# Substitutions in a nanobody against a FimD/PapC C-terminal domain

The nanobody covered a surface of strands, loops and a helical stretch on a bacterial FimD/PapC C-terminal domain-containing protein, where hydrophobic side chains lay among polar and charged ones. All structures and effects described here came from computation, and none was measured by experiment.

Target sequence: TVDMKNLVGRTIILIVRDVSGEFLPIGAQIIDDKNTSQSIIGQGGMAFVRGWDPEQQHLYVEWDKNKCLIKTNSAKQYAQDMPAGKIVQMEVSCIPQ

Starting nanobody: QVQLQESGGGLVQPGGSLRLSCAASGSISRIYDMGWYRQAPGKQREQVATIIDDDYLYYADSVKGRFTISRDNAKNTVYLQMNSLKPEDTAVYYCNARSVGYYGVPQESWGQGTQVTVSS

The two are predicted to dock like this:
Amino acid sequence: TVDMKNLVGRTIILIVRDVSGEFLPIGAQIIDDKNTSQSIIGQGGMAFVRGWDPEQQHLYVEWDKNKCLIKTNSAKQYAQDMPAGKIVQMEVSCIPQ
Amino acid sequence: QVQLQESGGGLVQPGGSLRLSCAASGSISRIYDMGWYRQAPGKQREQVATIIDDDYLYYADSVKGRFTISRDNAKNTVYLQMNSLKPEDTAVYYCNARSVGYYGVPQESWGQGTQVTVSS
Repeated sequence: TVDMKNLVGRTIILIVRDVSGEFLPIGAQIIDDKNTSQSIIGQGGMAFVRGWDPEQQHLYVEWDKNKCLIKTNSAKQYAQDMPAGKIVQMEVSCIPQ
Repeated sequence: QVQLQESGGGLVQPGGSLRLSCAASGSISRIYDMGWYRQAPGKQREQVATIIDDDYLYYADSVKGRFTISRDNAKNTVYLQMNSLKPEDTAVYYCNARSVGYYGVPQESWGQGTQVTVSS
């Protein structure tokens, strides 16, 4: 029996900017601590991420020879404010590594 | 709502220093970014320095090494120490805050601006 871990849970829409306020490049990869691809940056810095728990997992953005860490301090506040079942949308900054 | 009040602008000679202050009031616990922008006549508003997510400091290349952003959490105030001022630093400086609004929608707040003029 296959246990499907793709839970019916919160989908997070991230709007990802660099520290200068510019959207990250289209096609940049969002990867986790284990270097596994989780999502891709689209137009307007937008990426769809599922099942992300900022307290347990770091997310990075990678493109060309660049890598940055998605800041998580505000992510808890967004989650606390959203009604159950709603898609969470948040604007985050990515700090150069 | 977040309200921002700037102070500290003025006229200064090249090479001089000024310290800008921005006091925040209202829903300040929801602020996650706070910083300074500037706009010279006929130019677009540009980011100068920002405290990102309470701990990362960003500076525009044009001000690195000359400007220092800092915060006094007890007074809910952000400062911009501007040293080695140049005529090209002449602009209206605006305080800016980004905060978490209703349903997580980002909110942006601006101060009224304070004039900095660097001239002989």

Residues were numbered sequentially along each chain, not by an antibody scheme. The binder's CDR1 lay near target Ser74 and Asp81, its CDR2 covered Val19, Lys71, Asn73 and Ile95, and its CDR3 faced Arg17, Tyr78, Met82 and Glu91. Each mutant was made from and compared with the reference, the best design so far, which was initially the starting nanobody.

## Y56I

The Y56I mutant's predicted engagement with the target faded sharply. In CDR2, Tyr56 had rested against target Val19 and Ile95, whereas the mutant could not be placed reliably. Isoleucine is hydrophobic too, so the site probably required more than a nonpolar side chain.

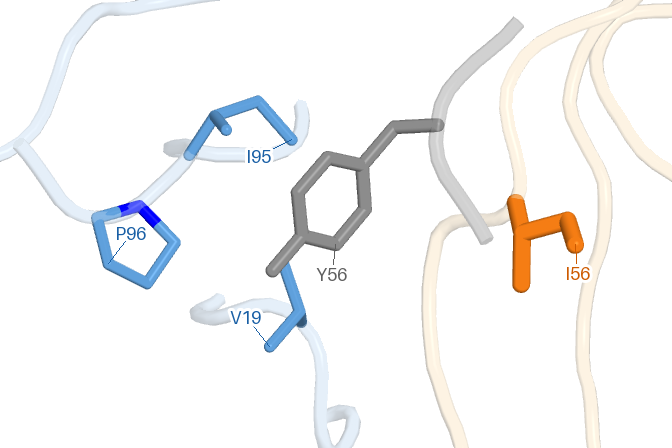
Y56I laid onto the reference pose, with the old side chain gray, the new one orange and target Val19, Ile95 and Pro96 blue. The close-ups each come from a single predicted structure, whose polar contacts are dashed; the text counts only contacts that most of the models share.

## G101N

Where G101N was made, the binder's predicted affinity slipped. Gly101 in CDR3 had no consistent target contact and the mutant's pose was uncertain, so contacts did not explain the loss. Glycine may have allowed a loop shape less accessible to asparagine.

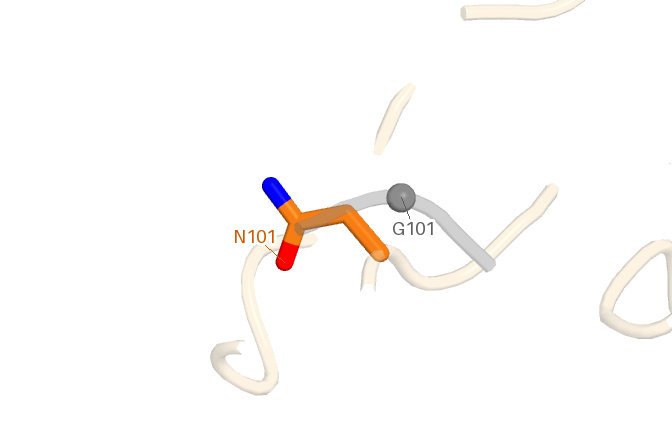
G101N, with no target residue near enough to be drawn.

## Y56F

The Y56F mutant was predicted to engage the target far less strongly than the reference did. Phenylalanine retained the ring that had met target Val19 and Ile95, yet no dependable binding mode emerged. This suggested a role for the hydroxyl, although no hydrogen-bond partner had been identified.

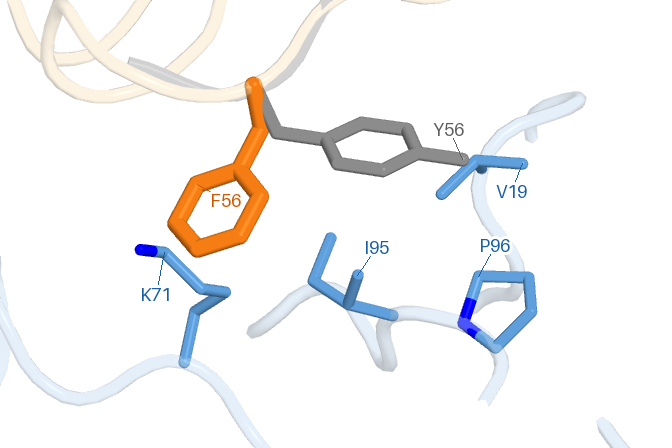
Y56F laid onto the reference pose beside target Val19, Lys71, Ile95 and Pro96.

## D55N

For D55N, the modeled interface bound worse. Asp55 in CDR2 had formed a salt bridge with target Lys71, and the mutant's contacts were unresolved. Asparagine has nearly the same shape, which pointed to the missing charge as the cause.

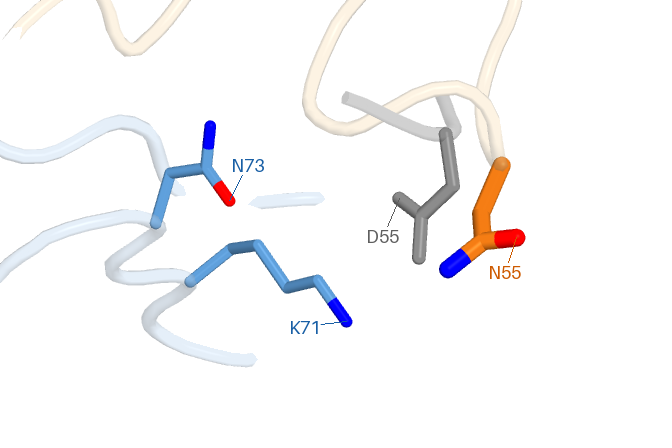
D55N with target Lys71 and Asn73.

## D53L

When D53L was applied, computed binding went down steeply. Asp53 in CDR2 had lain against target Lys71 and Asn73 and hydrogen-bonded to the backbone of Asn73 and Ser74. A leucine side chain cannot accept such bonds, which may explain why the mutant found no clear pose.

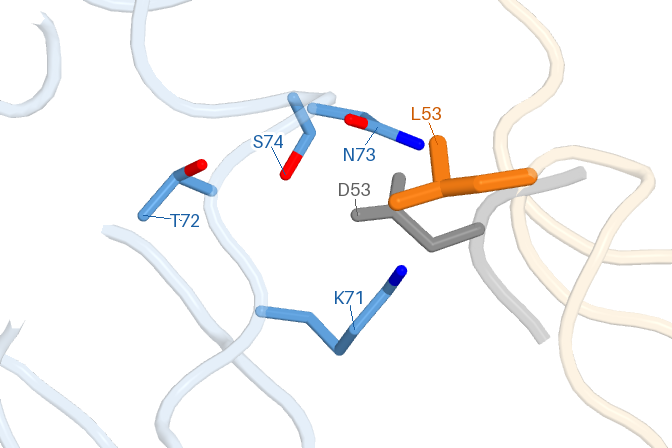
D53L laid onto the reference pose beside target Lys71, Thr72, Asn73 and Ser74.

## R98K

When R98K was modeled, the stability of the complex was essentially unaffected. Arg98 in CDR3 had sat near target Arg17, and lysine preserved that presumably unfavorable pairing of positive charges. The backbone of binder Ser29 gained a hydrogen bond to target Gln77 without evident benefit, and the substitution was not kept.

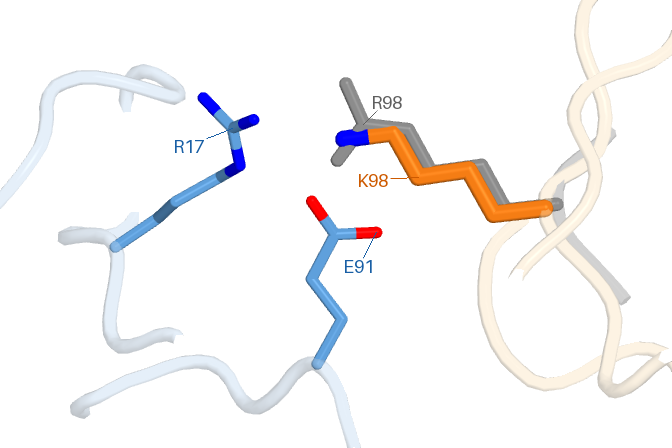
R98K with target Arg17 and Glu91.

## I52V

The I52V mutant's predicted engagement with the target faded. Ile52 in CDR2 had leaned on target Val19, but the mutant's placement was doubtful. Valine, one carbon smaller, probably filled this hydrophobic contact less completely.

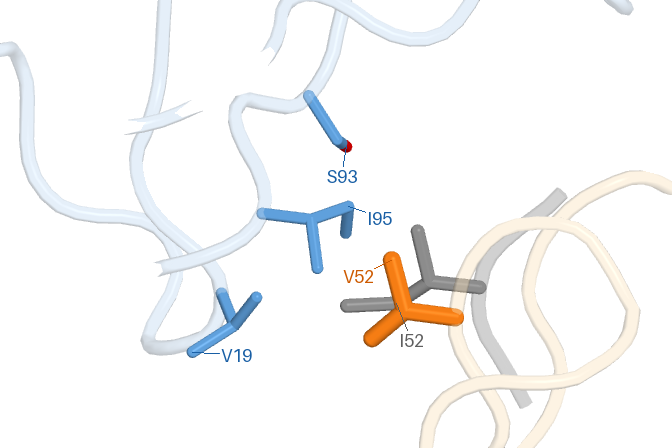
I52V with target Val19, Ser93 and Ile95.

## Y32V

Where Y32V was made, predicted affinity fell markedly. Tyr32 in CDR1 had pressed against target Ser74, and no trustworthy arrangement was obtained with valine. The short, branched side chain may have lacked the ring's reach.

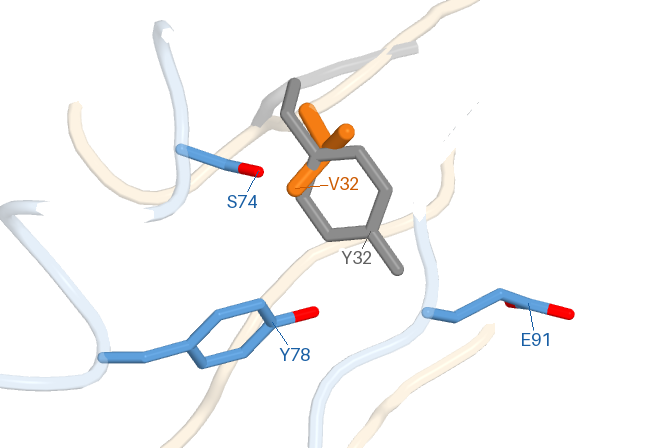
Y32V laid onto the reference pose beside target Ser74, Tyr78 and Glu91.

## Y58I

The Y58I mutant was predicted to engage the target much less strongly than the reference did. Tyr58 in CDR2 had covered target Val19 and Ser20, while the mutant had no well-defined pose. A flat ring plausibly suited this loop better than a branched chain.

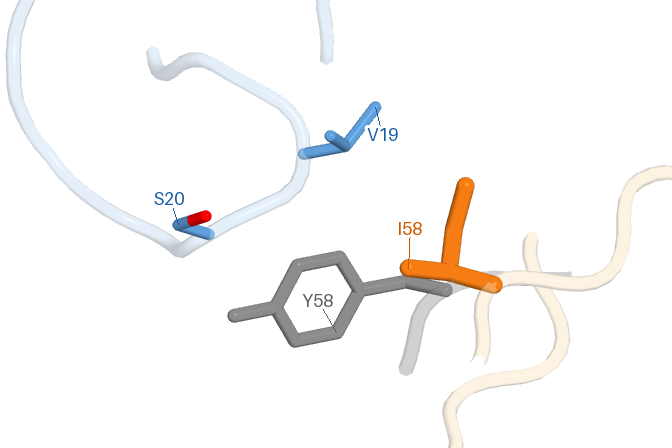
Y58I with target Val19 and Ser20.

## Y58W

For Y58W, the modeled interface bound worse. Whether tryptophan kept tyrosine's contacts with target Val19 and Ser20 could not be established. The loss was smaller than with isoleucine, suggesting that aromatic character helped but that tyrosine's size or hydroxyl also mattered.

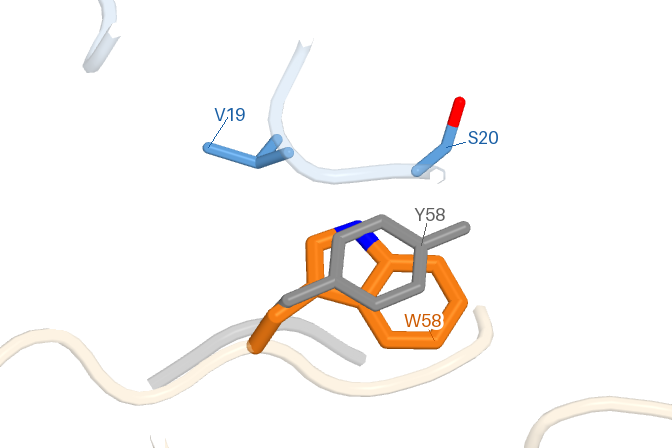
Y58W with target Val19 and Ser20.

## D55S

With D55S applied, computed binding dropped sharply. The mutant could not be positioned with confidence. Serine, being short and neutral, could not reproduce aspartate's salt bridge to target Lys71, which was the likely reason.

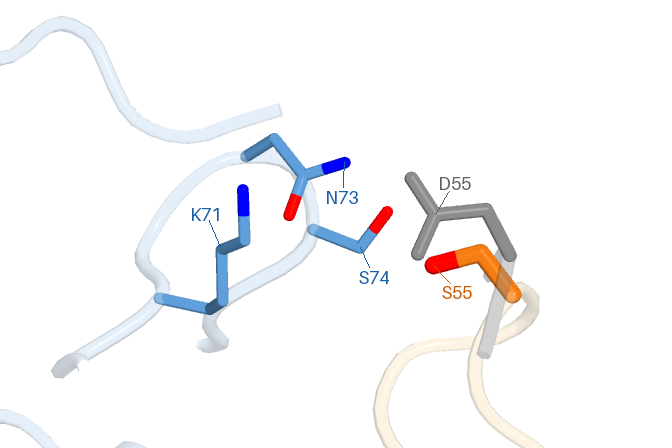
D55S with target Lys71, Asn73 and Ser74.

## D53H

When D53H was modeled, the complex was destabilized, and its geometry became uncertain. Histidine can form hydrogen bonds, perhaps explaining why it cost less than leucine. Its ring nevertheless probably fitted the target backbone at Asn73 and Ser74 less well than the compact carboxylate.

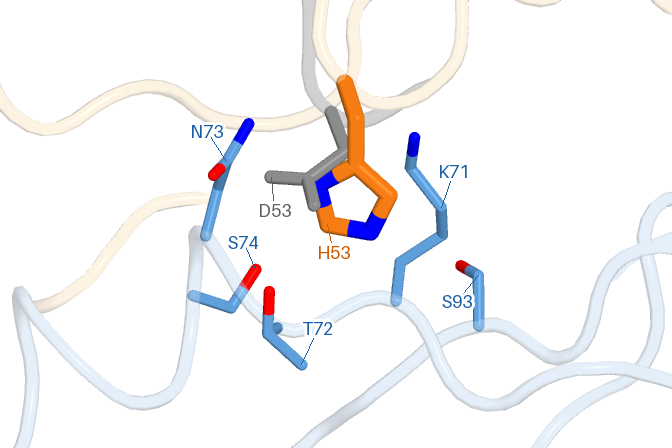
D53H with target Lys71, Thr72, Asn73, Ser74 and Ser93.

## D55Q

The D55Q mutant's predicted engagement weakened greatly, leaving no reliable pose. Glutamine was both longer than aspartate and uncharged. Together with asparagine and serine, it implied that polarity alone could not replace a negative charge opposite target Lys71.

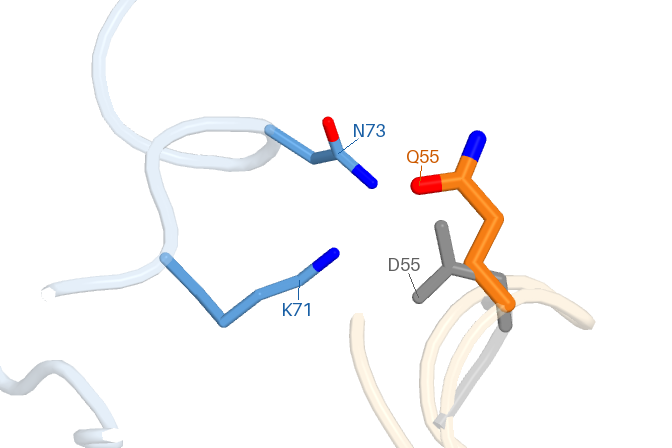
D55Q laid onto the reference pose beside target Lys71 and Asn73.

## I52N

Where I52N was made, expected affinity fell steeply. The mutant's contacts were indeterminate, but a polar amide was presumably a poor replacement for isoleucine against target Val19. The milder loss with valine was consistent with a hydrophobic requirement.

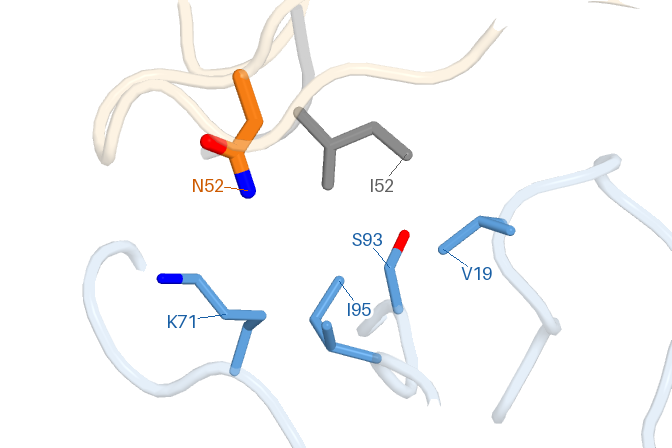
I52N laid onto the reference pose beside target Val19, Lys71, Ser93 and Ile95.

## V100N

The V100N mutant was predicted to engage the target far more strongly than the reference did. Val100 in CDR3 had touched only target Tyr78. Asparagine kept that contact, reached Met90 and Glu91, and hydrogen-bonded to the Glu91 backbone, probably anchoring the loop to the strand in a way valine could not.

Elsewhere, binder Arg30 met target Tyr78, binder Asp33 hydrogen-bonded to target Ser93, and binder Asp53 bonded to the backbone of target Thr72, while binder Tyr32 left target Ser74. This mutant became the reference.

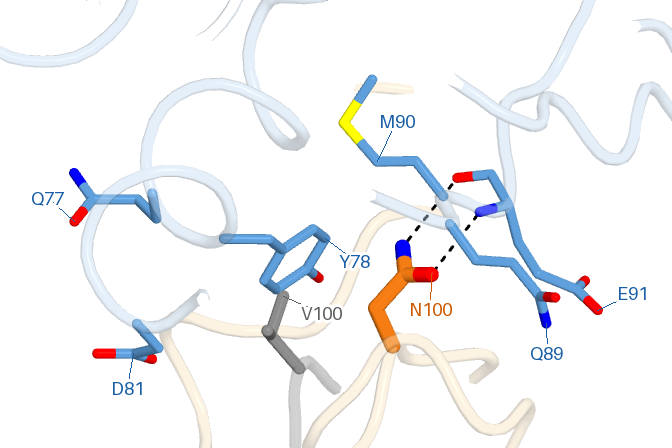
V100N with target Gln77, Tyr78, Asp81, Gln89, Met90 and Glu91.

## D53Y

For D53Y, made on the V100N background, the modeled interface bound worse. Tyrosine spread over target Lys71, Thr72, Asn73 and Ser93 and hydrogen-bonded to the Lys71 and Ser93 backbones, but gave up aspartate's bonds to Thr72, Asn73 and Ser74. Bonds from binder Asp33 to target Ser93 and from binder Asp55 to target Asn73 also disappeared. These losses apparently outweighed the gains, which included new contacts by binder Ile31 and Arg98.

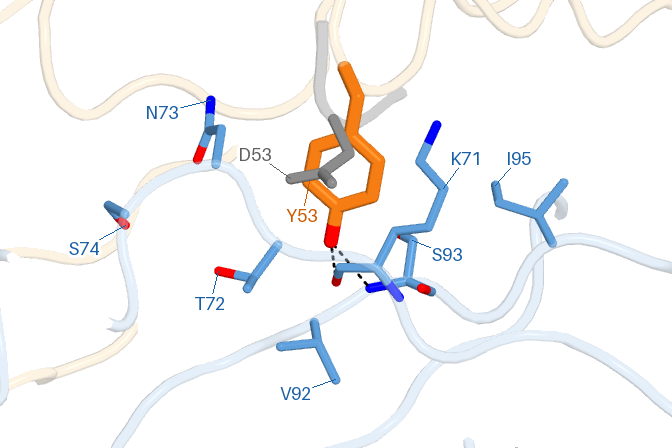
D53Y with target residues including Lys71, Thr72, Asn73, Ser74 and Ser93.

## Y103M

When Y103M was applied, computed binding stayed roughly flat. Tyrosine and methionine at this CDR3 position both merely grazed target Met82 and Gln89, so neither seemed to contribute much. Tyr103 was retained.

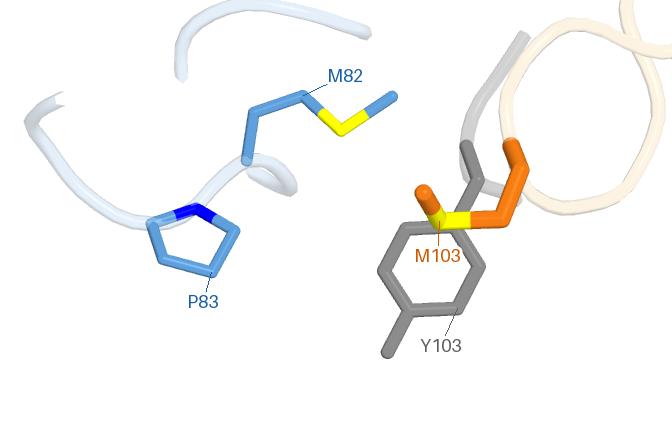
Y103M with target Met82 and Pro83.

## P106Y

When P106Y was modeled, the complex was stabilized. Pro106 in CDR3 had contacted target Glu91, and tyrosine extended this to Arg17, whose flat, charged group can pair favorably with an aromatic ring. Binder Arg98 no longer sat close to that arginine and hydrogen-bonded to the target's Val19 backbone, while binder Ile52 reached target Ile95.

Added packing and reduced repulsion probably outweighed the loss of a hydrogen bond from binder Tyr32 to target Glu91 and of the contact between binder Asn100 and target Met90. The substitution was kept.

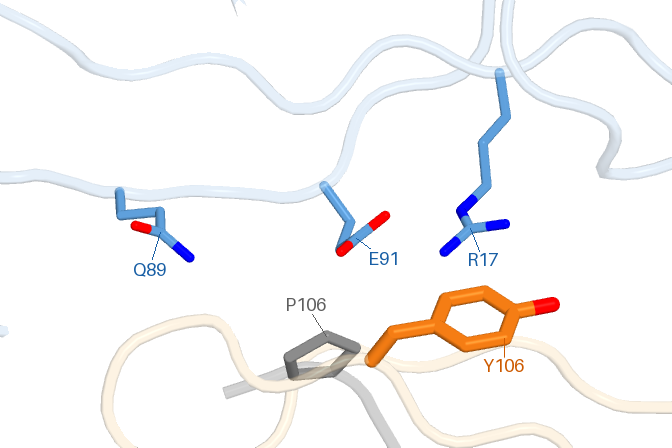
P106Y with target Arg17, Gln89 and Glu91.

## V100N+P106Y and the target's preferences

The best design overall was V100N+P106Y, which had a confidently modeled interface and was predicted to bind far better than the starting nanobody.

Final sequence: QVQLQESGGGLVQPGGSLRLSCAASGSISRIYDMGWYRQAPGKQREQVATIIDDDYLYYADSVKGRFTISRDNAKNTVYLQMNSLKPEDTAVYYCNARSNGYYGVYQESWGQGTQVTVSS

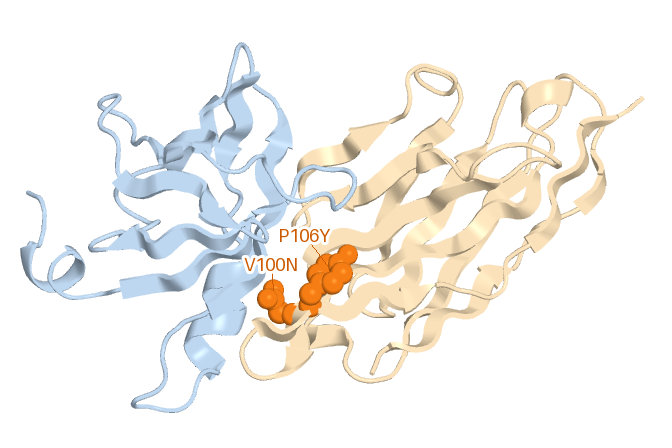
The whole final complex, with the target pale blue, the binder pale orange and the V100N+P106Y side chains as orange spheres.

The predictions favored a CDR2 that combined acidic and hydrophobic side chains. Binder Asp53 supplied a compact acceptor for the target backbone from Thr72 to Ser74, and Asp55 a negative charge for target Lys71. Binder Ile52, Tyr56 and Tyr58 covered the target patch around Val19 and Ile95, where even conservative replacements were disfavored. In CDR1, tyrosine was strongly preferred to valine at position 32.

In CDR3, the predictions favored a small amide at position 100 to bond with the target's Glu91 backbone, glycine at 101, and tyrosine at 106 against target Arg17 and Glu91. Lysine at 98 and methionine at 103 were tolerated where tested. The models argued against neutralizing binder Asp55, enlarging Asp53, making Ile52 smaller or polar, and replacing the tyrosines at 32, 56 and 58.